A tyrosine in a loop is the most distinctive residue of this site on the phosphatidylglycerol/phosphatidylinositol transfer protein from Eurotiales. Facing it is a 65-residue minibinder with two helices. Every structure and outcome here is predicted; none is measured.

Target sequence: MYKTILSLGLIASTTLAQSVSIGLPTAGAQLYTSTNATFQIQRPDSLTGSEEIAVVIGINKCGSGATCSSPEESMGTVLYNGPFDPQFHETYLPPYQNFTLEIPEGVAAENGIVTVAHFSLVGASTYPLVEYHNQTVTIAESD

Starting binder: SMIIYMLRFFIDYLIDRIEYLMREAREKLPNGYTEESEEVEDLMKQILENRKEIKELKIILKQLQ

Folding the sequences together gives this model.
């Protein structure tokens, strides 16, 4: 809830370590079970340095009526849990890391979400920051 | 101190400027421009220069704190 507002509202006045964003998959992208997909997690540079600890990437399907649990409550099926080392690539994009991860069986849904949890230590005080993001997708069975 | 405040403000300004320049480049690329276009190369040069400035200013800021 607060995370999206922070990235837009504070850039001009006070800068904390920036939140990450999901560059891939894009909103509404179609994923297929039992196939690999690319997950791009972007972290813009910021005034305050941070130490990257971990990122968790998961995938979940929404319940009836297209209501989805928030990532704070459930990450769903975890596809990746490990270090995060974003780097510069294209000059016109912020630093990011791509992860090639297999979409498991059993998560096909017209309404699915990619879930991300990001843990970092901010500033010289090593303030612990945990943030959560999601991205809407559709997930189809392969074959 | 005033110097530290002014450095932090200028670094934030450069960060915002880089975001603007990146958006400009991304908007041009699908619309008849390539990475070799003079307009896009100029934007990317400015982005790289500002990134170098930020790196150097952060070193100075760390030394003052």
């Amino acid at each position: 809830m607060y995370k999206t507002i922070l990235s837009l509202g504070l850039i001009a006045s006070t800068t904390l370590a920036q939140s990450v964003s999901i560059g891939l998959p894009t909103a509404g992208a179609q994923l297929y079970t039992s196939t690999n997909a690319t997950f791009q997690i972007q972290r813009p540079d910021s005034l305050t340095g941070s130490e990257e600890i971990a990122v968790v990437i998961g995938i979940n399907k929404c319940g009836s009526g297209a209501t989805c649990s928030s990532p704070e409550e459930s990450m769903g099926t975890v596809l990746y849990n490990g270090p995060f080392d974003p780097q510069f690539h294209e000059t016109y994009l912020p630093p990011y890391q791509n992860f090639t991860l297999e979409i498991p069986e059993g998560v096909a849904a017209e309404n699915g979400i990619v879930t991300v949890a990001h843990f970092s230590l901010v500033g010289a005080s090593t303030y612990p920051l945990v943030e959560y993001h999601n991205q809407t997708v559709t997930i189809a069975e392969s074959d | 101190s005033m110097i530290i405040y002014m450095l932090r403000f200028f670094i934030d300004y450069l960060i915002d400027r880089i975001e603007y320049l990146m958006r400009e480049a991304r908007e041009k690329l699908p619309n008849g421009y390539t990475e070799e276009s003079e307009e896009v190369e100029d934007l990317m040069k400015q982005i790289l220069e500002n990134r170098k400035e930020i790196k150097e200013l952060k070193i100075i800021l760390k030394q003052l704190q």

That tyrosine, the target's Tyr92, meets the binder's Met22, Arg26, Leu29 and Glu35, while its neighbour Thr91 lies against the binder's second helix. In another loop, the target's Leu47 touches both helices. Each mutant is compared with the baseline, the best design so far, beginning with the starting binder.

Q: What does L48F do in the binder's second helix?

A: Computed binding goes down sharply. Leu48 rests against the target's Thr91, and with phenylalanine there the binder cannot be placed reliably. A rigid ring may be too bulky for the space beside the threonine.

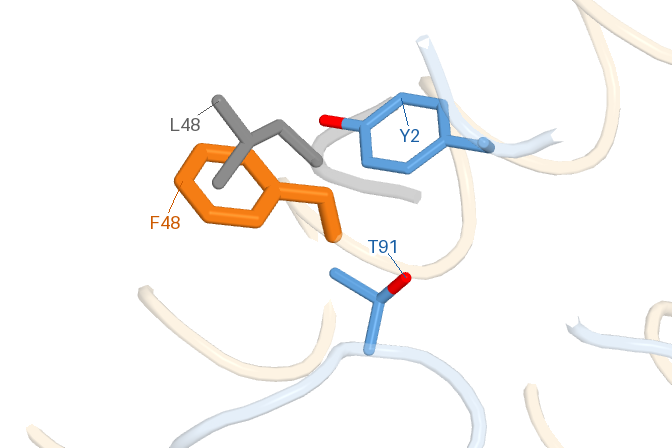
L48F, with the old side chain gray, the new one orange, and target Tyr2 and Thr91 blue. Each close-up shows one of several predicted models, with close polar atoms joined by dashes; the text counts only contacts that most of the models share.

Q: How does R26V, in the first helix, fare?

A: The modelled interface deteriorates badly, leaving no dependable pose. Arg26 lies against the target's Tyr92 and hydrogen bonds to its backbone. Valine's short side chain cannot donate a hydrogen bond, so it probably fills neither role.

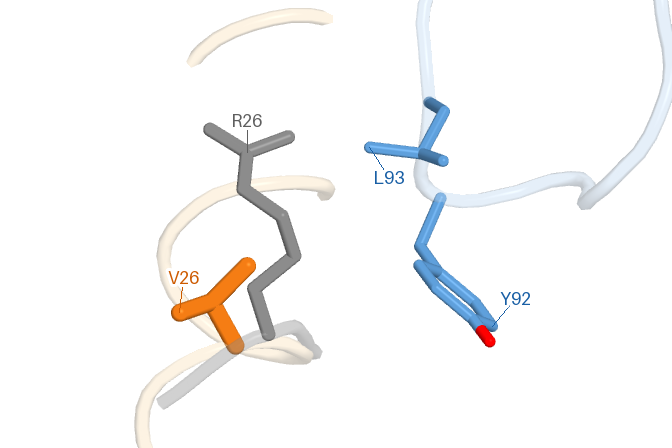
R26V laid onto the baseline pose, with target Tyr92 and Leu93.

Q: What follows from D12W, earlier in that helix?

A: Computed binding goes up, and this mutant becomes the baseline. Asp12 sits against the target's Leu47, whereas Trp12, in a shifted pose, only grazes the target's Ile11. Trading a charge for a large ring may suit these nonpolar neighbours, though so light a contact explains little.

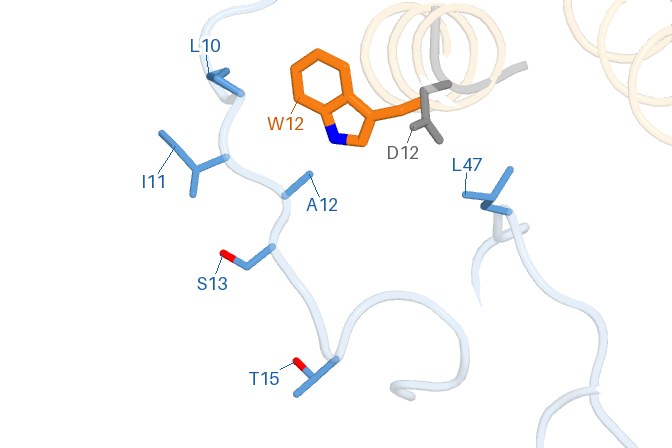
D12W with target residues including Ile11, Thr15 and Leu47.

Q: Does R8K, also in the first helix, change anything?

A: Computed binding stays about level, so Arg8 is kept. Lysine lies against the target's Leu47 as arginine does, presumably because both offer a long hydrocarbon stem. The pose moves and the binder's Lys58 gains a salt bridge to the target's Asp45, without a net benefit.

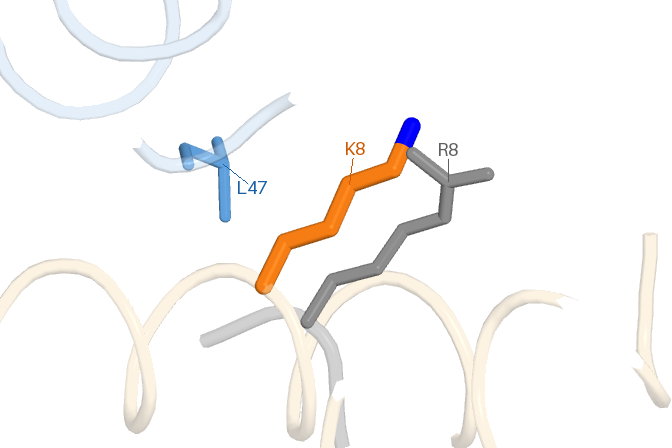
R8K beside target Leu47.

Q: What happens with M22Y, further along the first helix?

A: The modelled interface deteriorates greatly. Tyrosine touches the target's Tyr92, Leu93 and Pro94 just as methionine does, but the binder shifts and its Arg26 stops resting on Tyr92. New contacts from binder Trp12 to target Thr15, and from binder Lys58 to target Asp45, do not compensate. The ring probably fits this loop less well than flexible methionine.

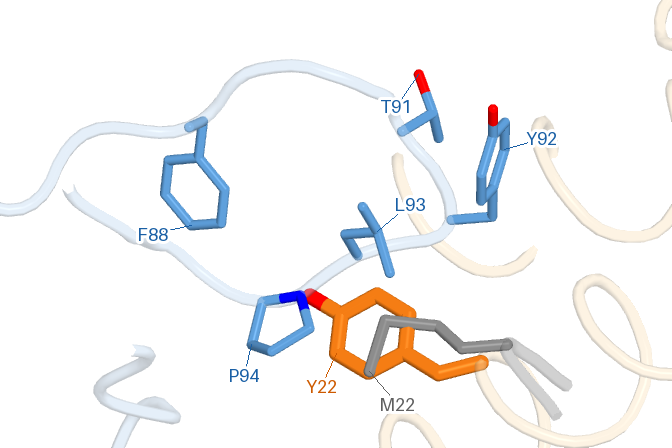
M22Y with target Phe88 and Thr91 through Pro94.

Q: And E19R, a charge reversal in the same helix?

A: Computed binding drops steeply. Glu19 only brushes the target's Pro44, yet the arginine mutant has no trustworthy placement. Size or charge could be responsible; the original contact is too faint to say.

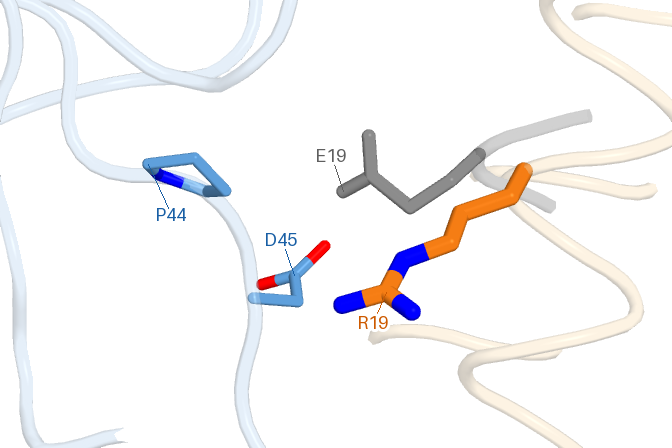
E19R near target Pro44 and Asp45.

Q: Back in the second helix, what does L48Y do?

A: It sends computed binding far down. Leucine's contact with the target's Thr91 gives way to an uncertain pose. Tyrosine and phenylalanine behave alike here, suggesting that an aromatic ring fits poorly with or without a hydroxyl.

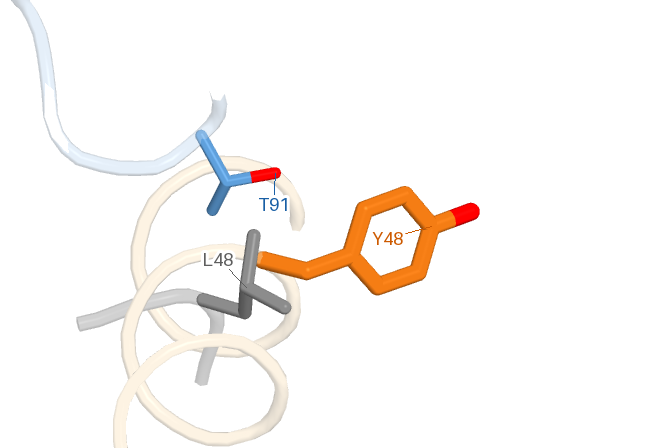
L48Y beside target Thr91.

Q: What is the effect of L21V in the first helix?

A: The modelled interface deteriorates severely. Leu21 has no lasting contact with the target, so contacts do not explain why the mutant lacks a reliable pose. Valine branches close to the backbone and may weaken the helix.

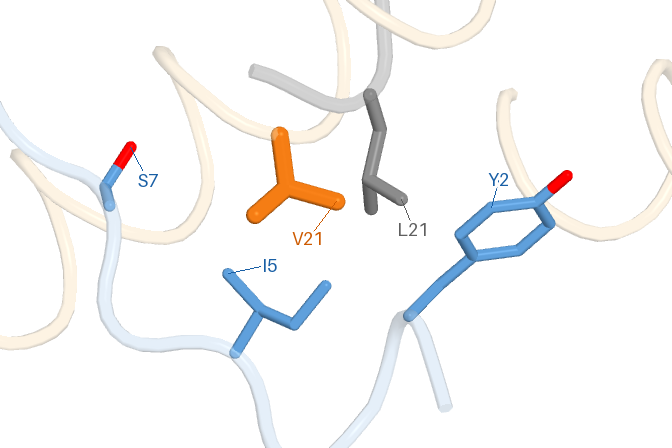
L21V laid onto the baseline pose, with target Tyr2, Ile5 and Ser7.

Q: How about Y20S, next door?

A: Computed binding is essentially unchanged, and the baseline stands. The pose shifts, but neither tyrosine nor serine engages the target consistently, which may be why the ring is dispensable.

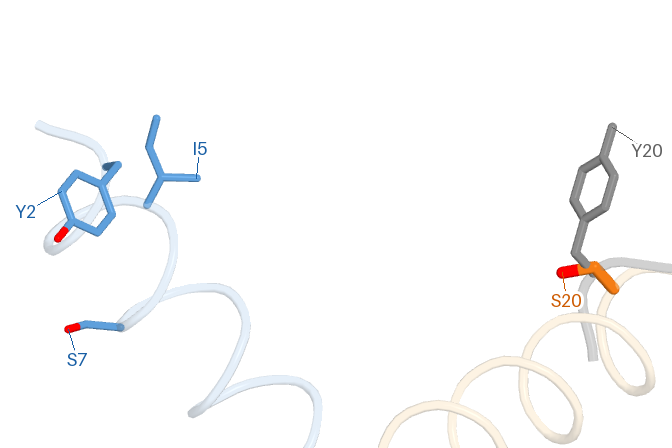
Y20S with target Tyr2, Ile5 and Ser7.

Q: Where does M22F leave the design?

A: Far below the baseline in computed binding. Methionine's packing against the target's Tyr92, Leu93 and Pro94 is replaced by no clear arrangement. Since phenylalanine has no hydroxyl, that group alone is unlikely to explain the M22Y result.

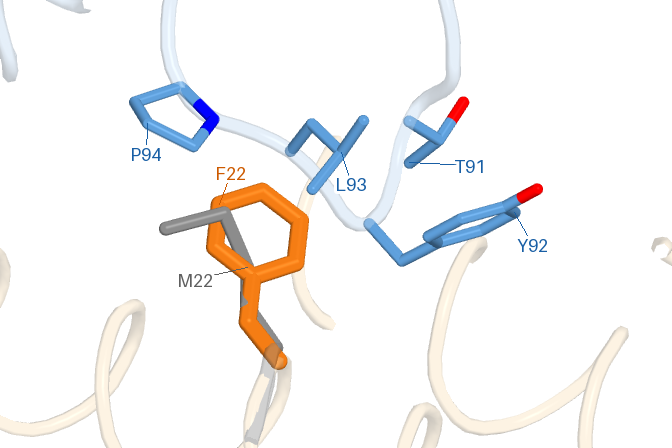
M22F laid onto the baseline pose, with target Thr91 through Pro94.

Q: What does M22L do at the same position?

A: Again the modelled interface deteriorates heavily, with no convincing pose. Leucine is hydrophobic and close to methionine in size, but branched. Taken with the aromatic mutants, this suggests that the target's Tyr92 loop favors a slender, flexible chain.

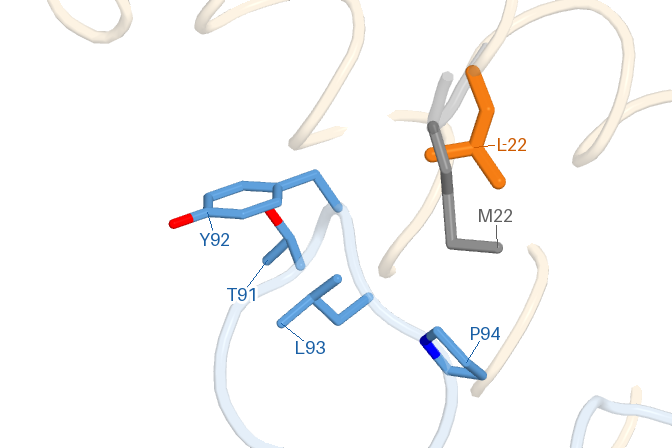
M22L with target Thr91, Tyr92, Leu93 and Pro94.

Q: What comes of Q46I in the second helix?

A: Computed binding goes down a long way. Gln46 makes no regular contact with the target, yet with isoleucine the binder's placement becomes uncertain. The contacts offer no reason, though a branched, nonpolar residue might disturb how the helices sit together.

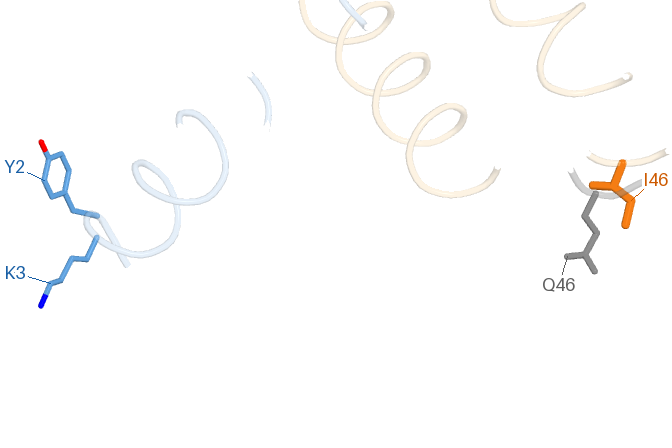
Q46I with target Tyr2 and Lys3.

Q: How does the design respond to R51M, further along that helix?

A: Its modelled interface deteriorates drastically, and no credible pose remains. Arg51 leans on the target's Phe88 and hydrogen bonds to the backbone of target Thr91 and Leu93. Methionine keeps much of the length but cannot donate those bonds, which probably accounts for the loss.

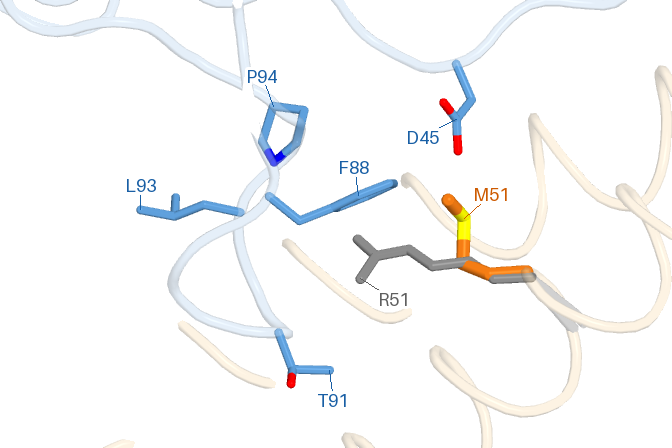
R51M laid onto the baseline pose, with target residues including Phe88, Thr91 and Leu93.

Q: What about I54V, a helical turn later?

A: The modelled interface improves, and the mutation joins D12W in the baseline. Ile54 has no persistent target contact, while Val54 lightly touches the target's Asp45, and the binder's Lys58 forms a salt bridge with that aspartate. The smaller side chain may let the charges approach, but the same bridge appears with R8K without a gain, so it may be only part of the reason.

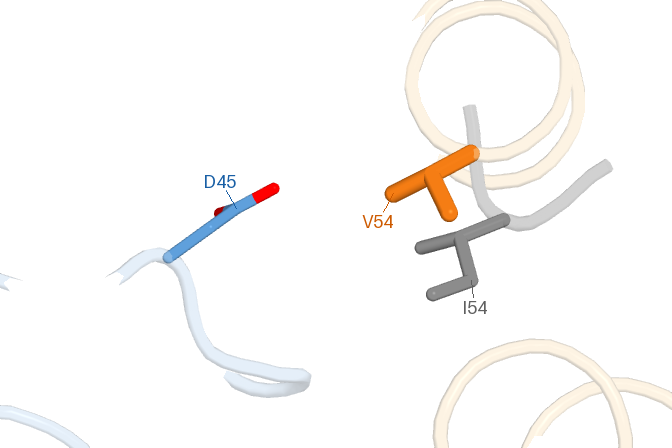
I54V beside target Asp45.

Q: What does P30A do at the end of the first helix?

A: Computed binding goes up, and Ala30 is carried forward. Neither residue holds a contact with the target, so the effect seems indirect. Alanine restores the backbone NH that proline lacks, and may steady the helix end bearing the binder's Arg26 and Leu29.

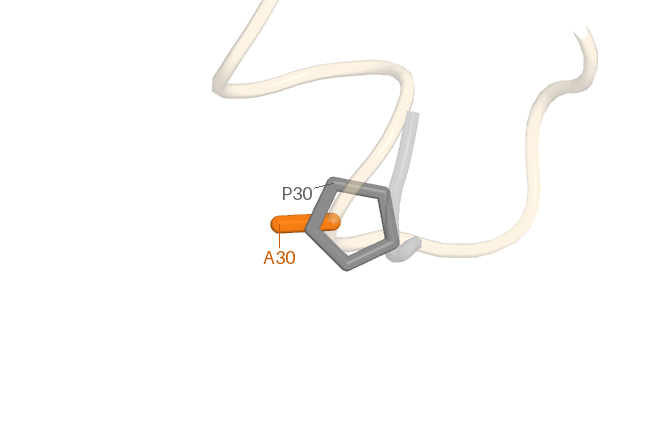
P30A with the old binder laid onto the new pose and no target residue close enough to draw.

Q: How does D16K, midway along the first helix, compare?

A: Computed binding falls a great deal. Neither aspartate nor lysine stays in touch with the target, leaving the result unexplained by contacts. Like E19R, it makes an acidic position on this helix basic, so charge balance may matter.

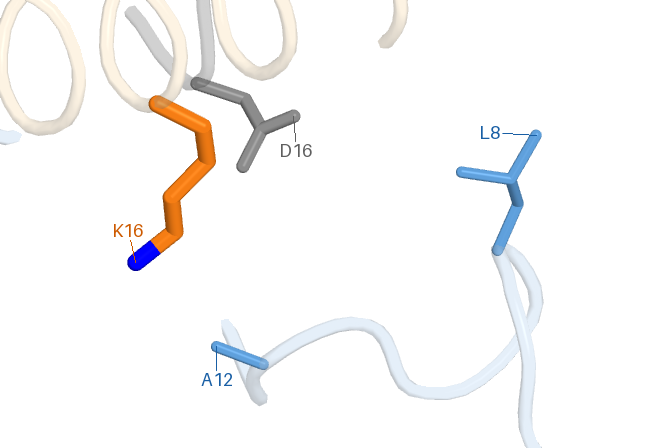
D16K with target Leu8 and Ala12.

Q: What happens with L61V, near the end of the second helix?

A: The modelled interface is about as good as before, and Leu61 stays. Leucine just skims the target's Leu47; with valine the pose shifts and that touch fades. It apparently contributes little.

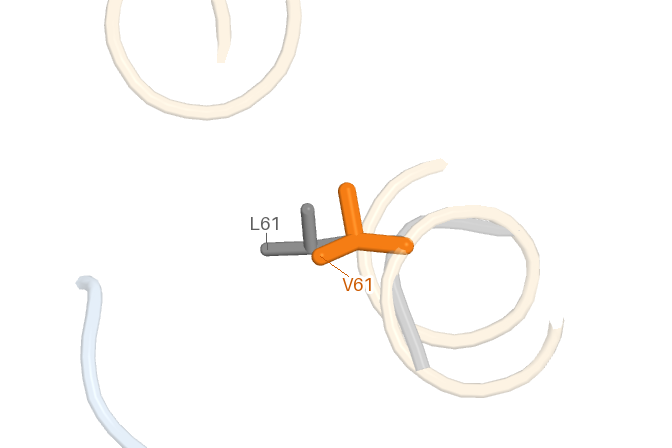
L61V with the old binder laid onto the new pose and no target residue in range.

Q: And Y20F, in the first helix?

A: Computed binding holds roughly steady, so Tyr20 remains. Neither ring makes a stable target contact, and the binder's Ile15 loses its packing against the target's Leu47 at no evident cost. Together with Y20S, this suggests a tolerant position.

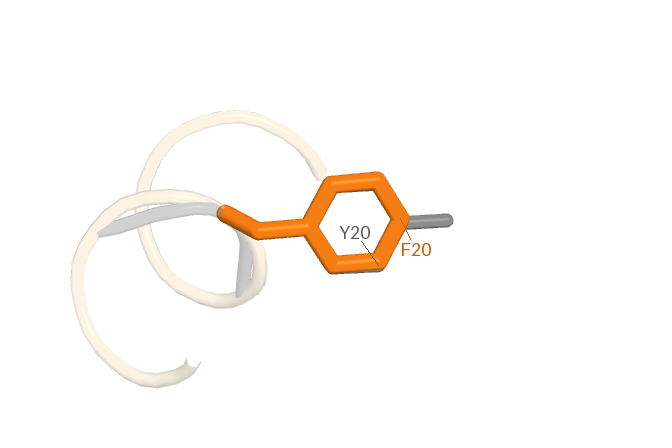
Y20F with the old binder laid onto the new pose and no target residue near enough to show.

The best design overall carries D12W, P30A and I54V. Its computed binding is far above that of the start, and its interface is predicted with confidence.

Final binder: SMIIYMLRFFIWYLIDRIEYLMREAREKLANGYTEESEEVEDLMKQILENRKEVKELKIILKQLQ

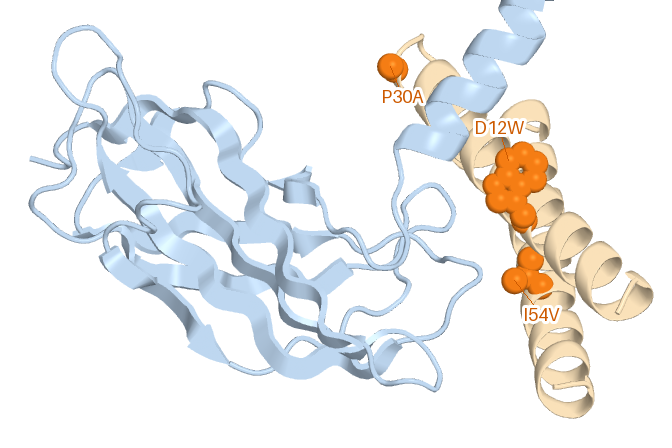
The whole final complex, with the target pale blue, the binder pale orange and the side chains that differ from the start as orange spheres.

The predictions favor a binder that holds both target loops. Around the target's Tyr92 and Thr91, they favor flexible methionine at binder position 22, leucine over an aromatic ring at 48, and arginines at 26 and 51 that both pack and hydrogen bond to the target's backbone. The binder's Leu29, Met44 and Ile47 add nonpolar packing and its Glu35 hydrogen bonds to Tyr92, though no mutant tests these.

At the other loop, the target's Leu47 is met by the binder's Ile11, Ile15 and a long side chain at 8, either arginine or lysine. The binder's Lys58 also rests on that leucine, hydrogen bonds to the backbone of target Ser46 and pairs with target Asp45.

Beyond these contacts, the models prefer tryptophan at binder position 12, alanine at 30 and valine at 54, and tolerate the changes tried at 20 and 61. They disfavor rings or leucine at 22, nonpolar replacements for Arg26 and Arg51, positive charge at 16 or 19, and side chains branched next to the backbone at 21 or 46, even though those last positions have little or no contact with the target.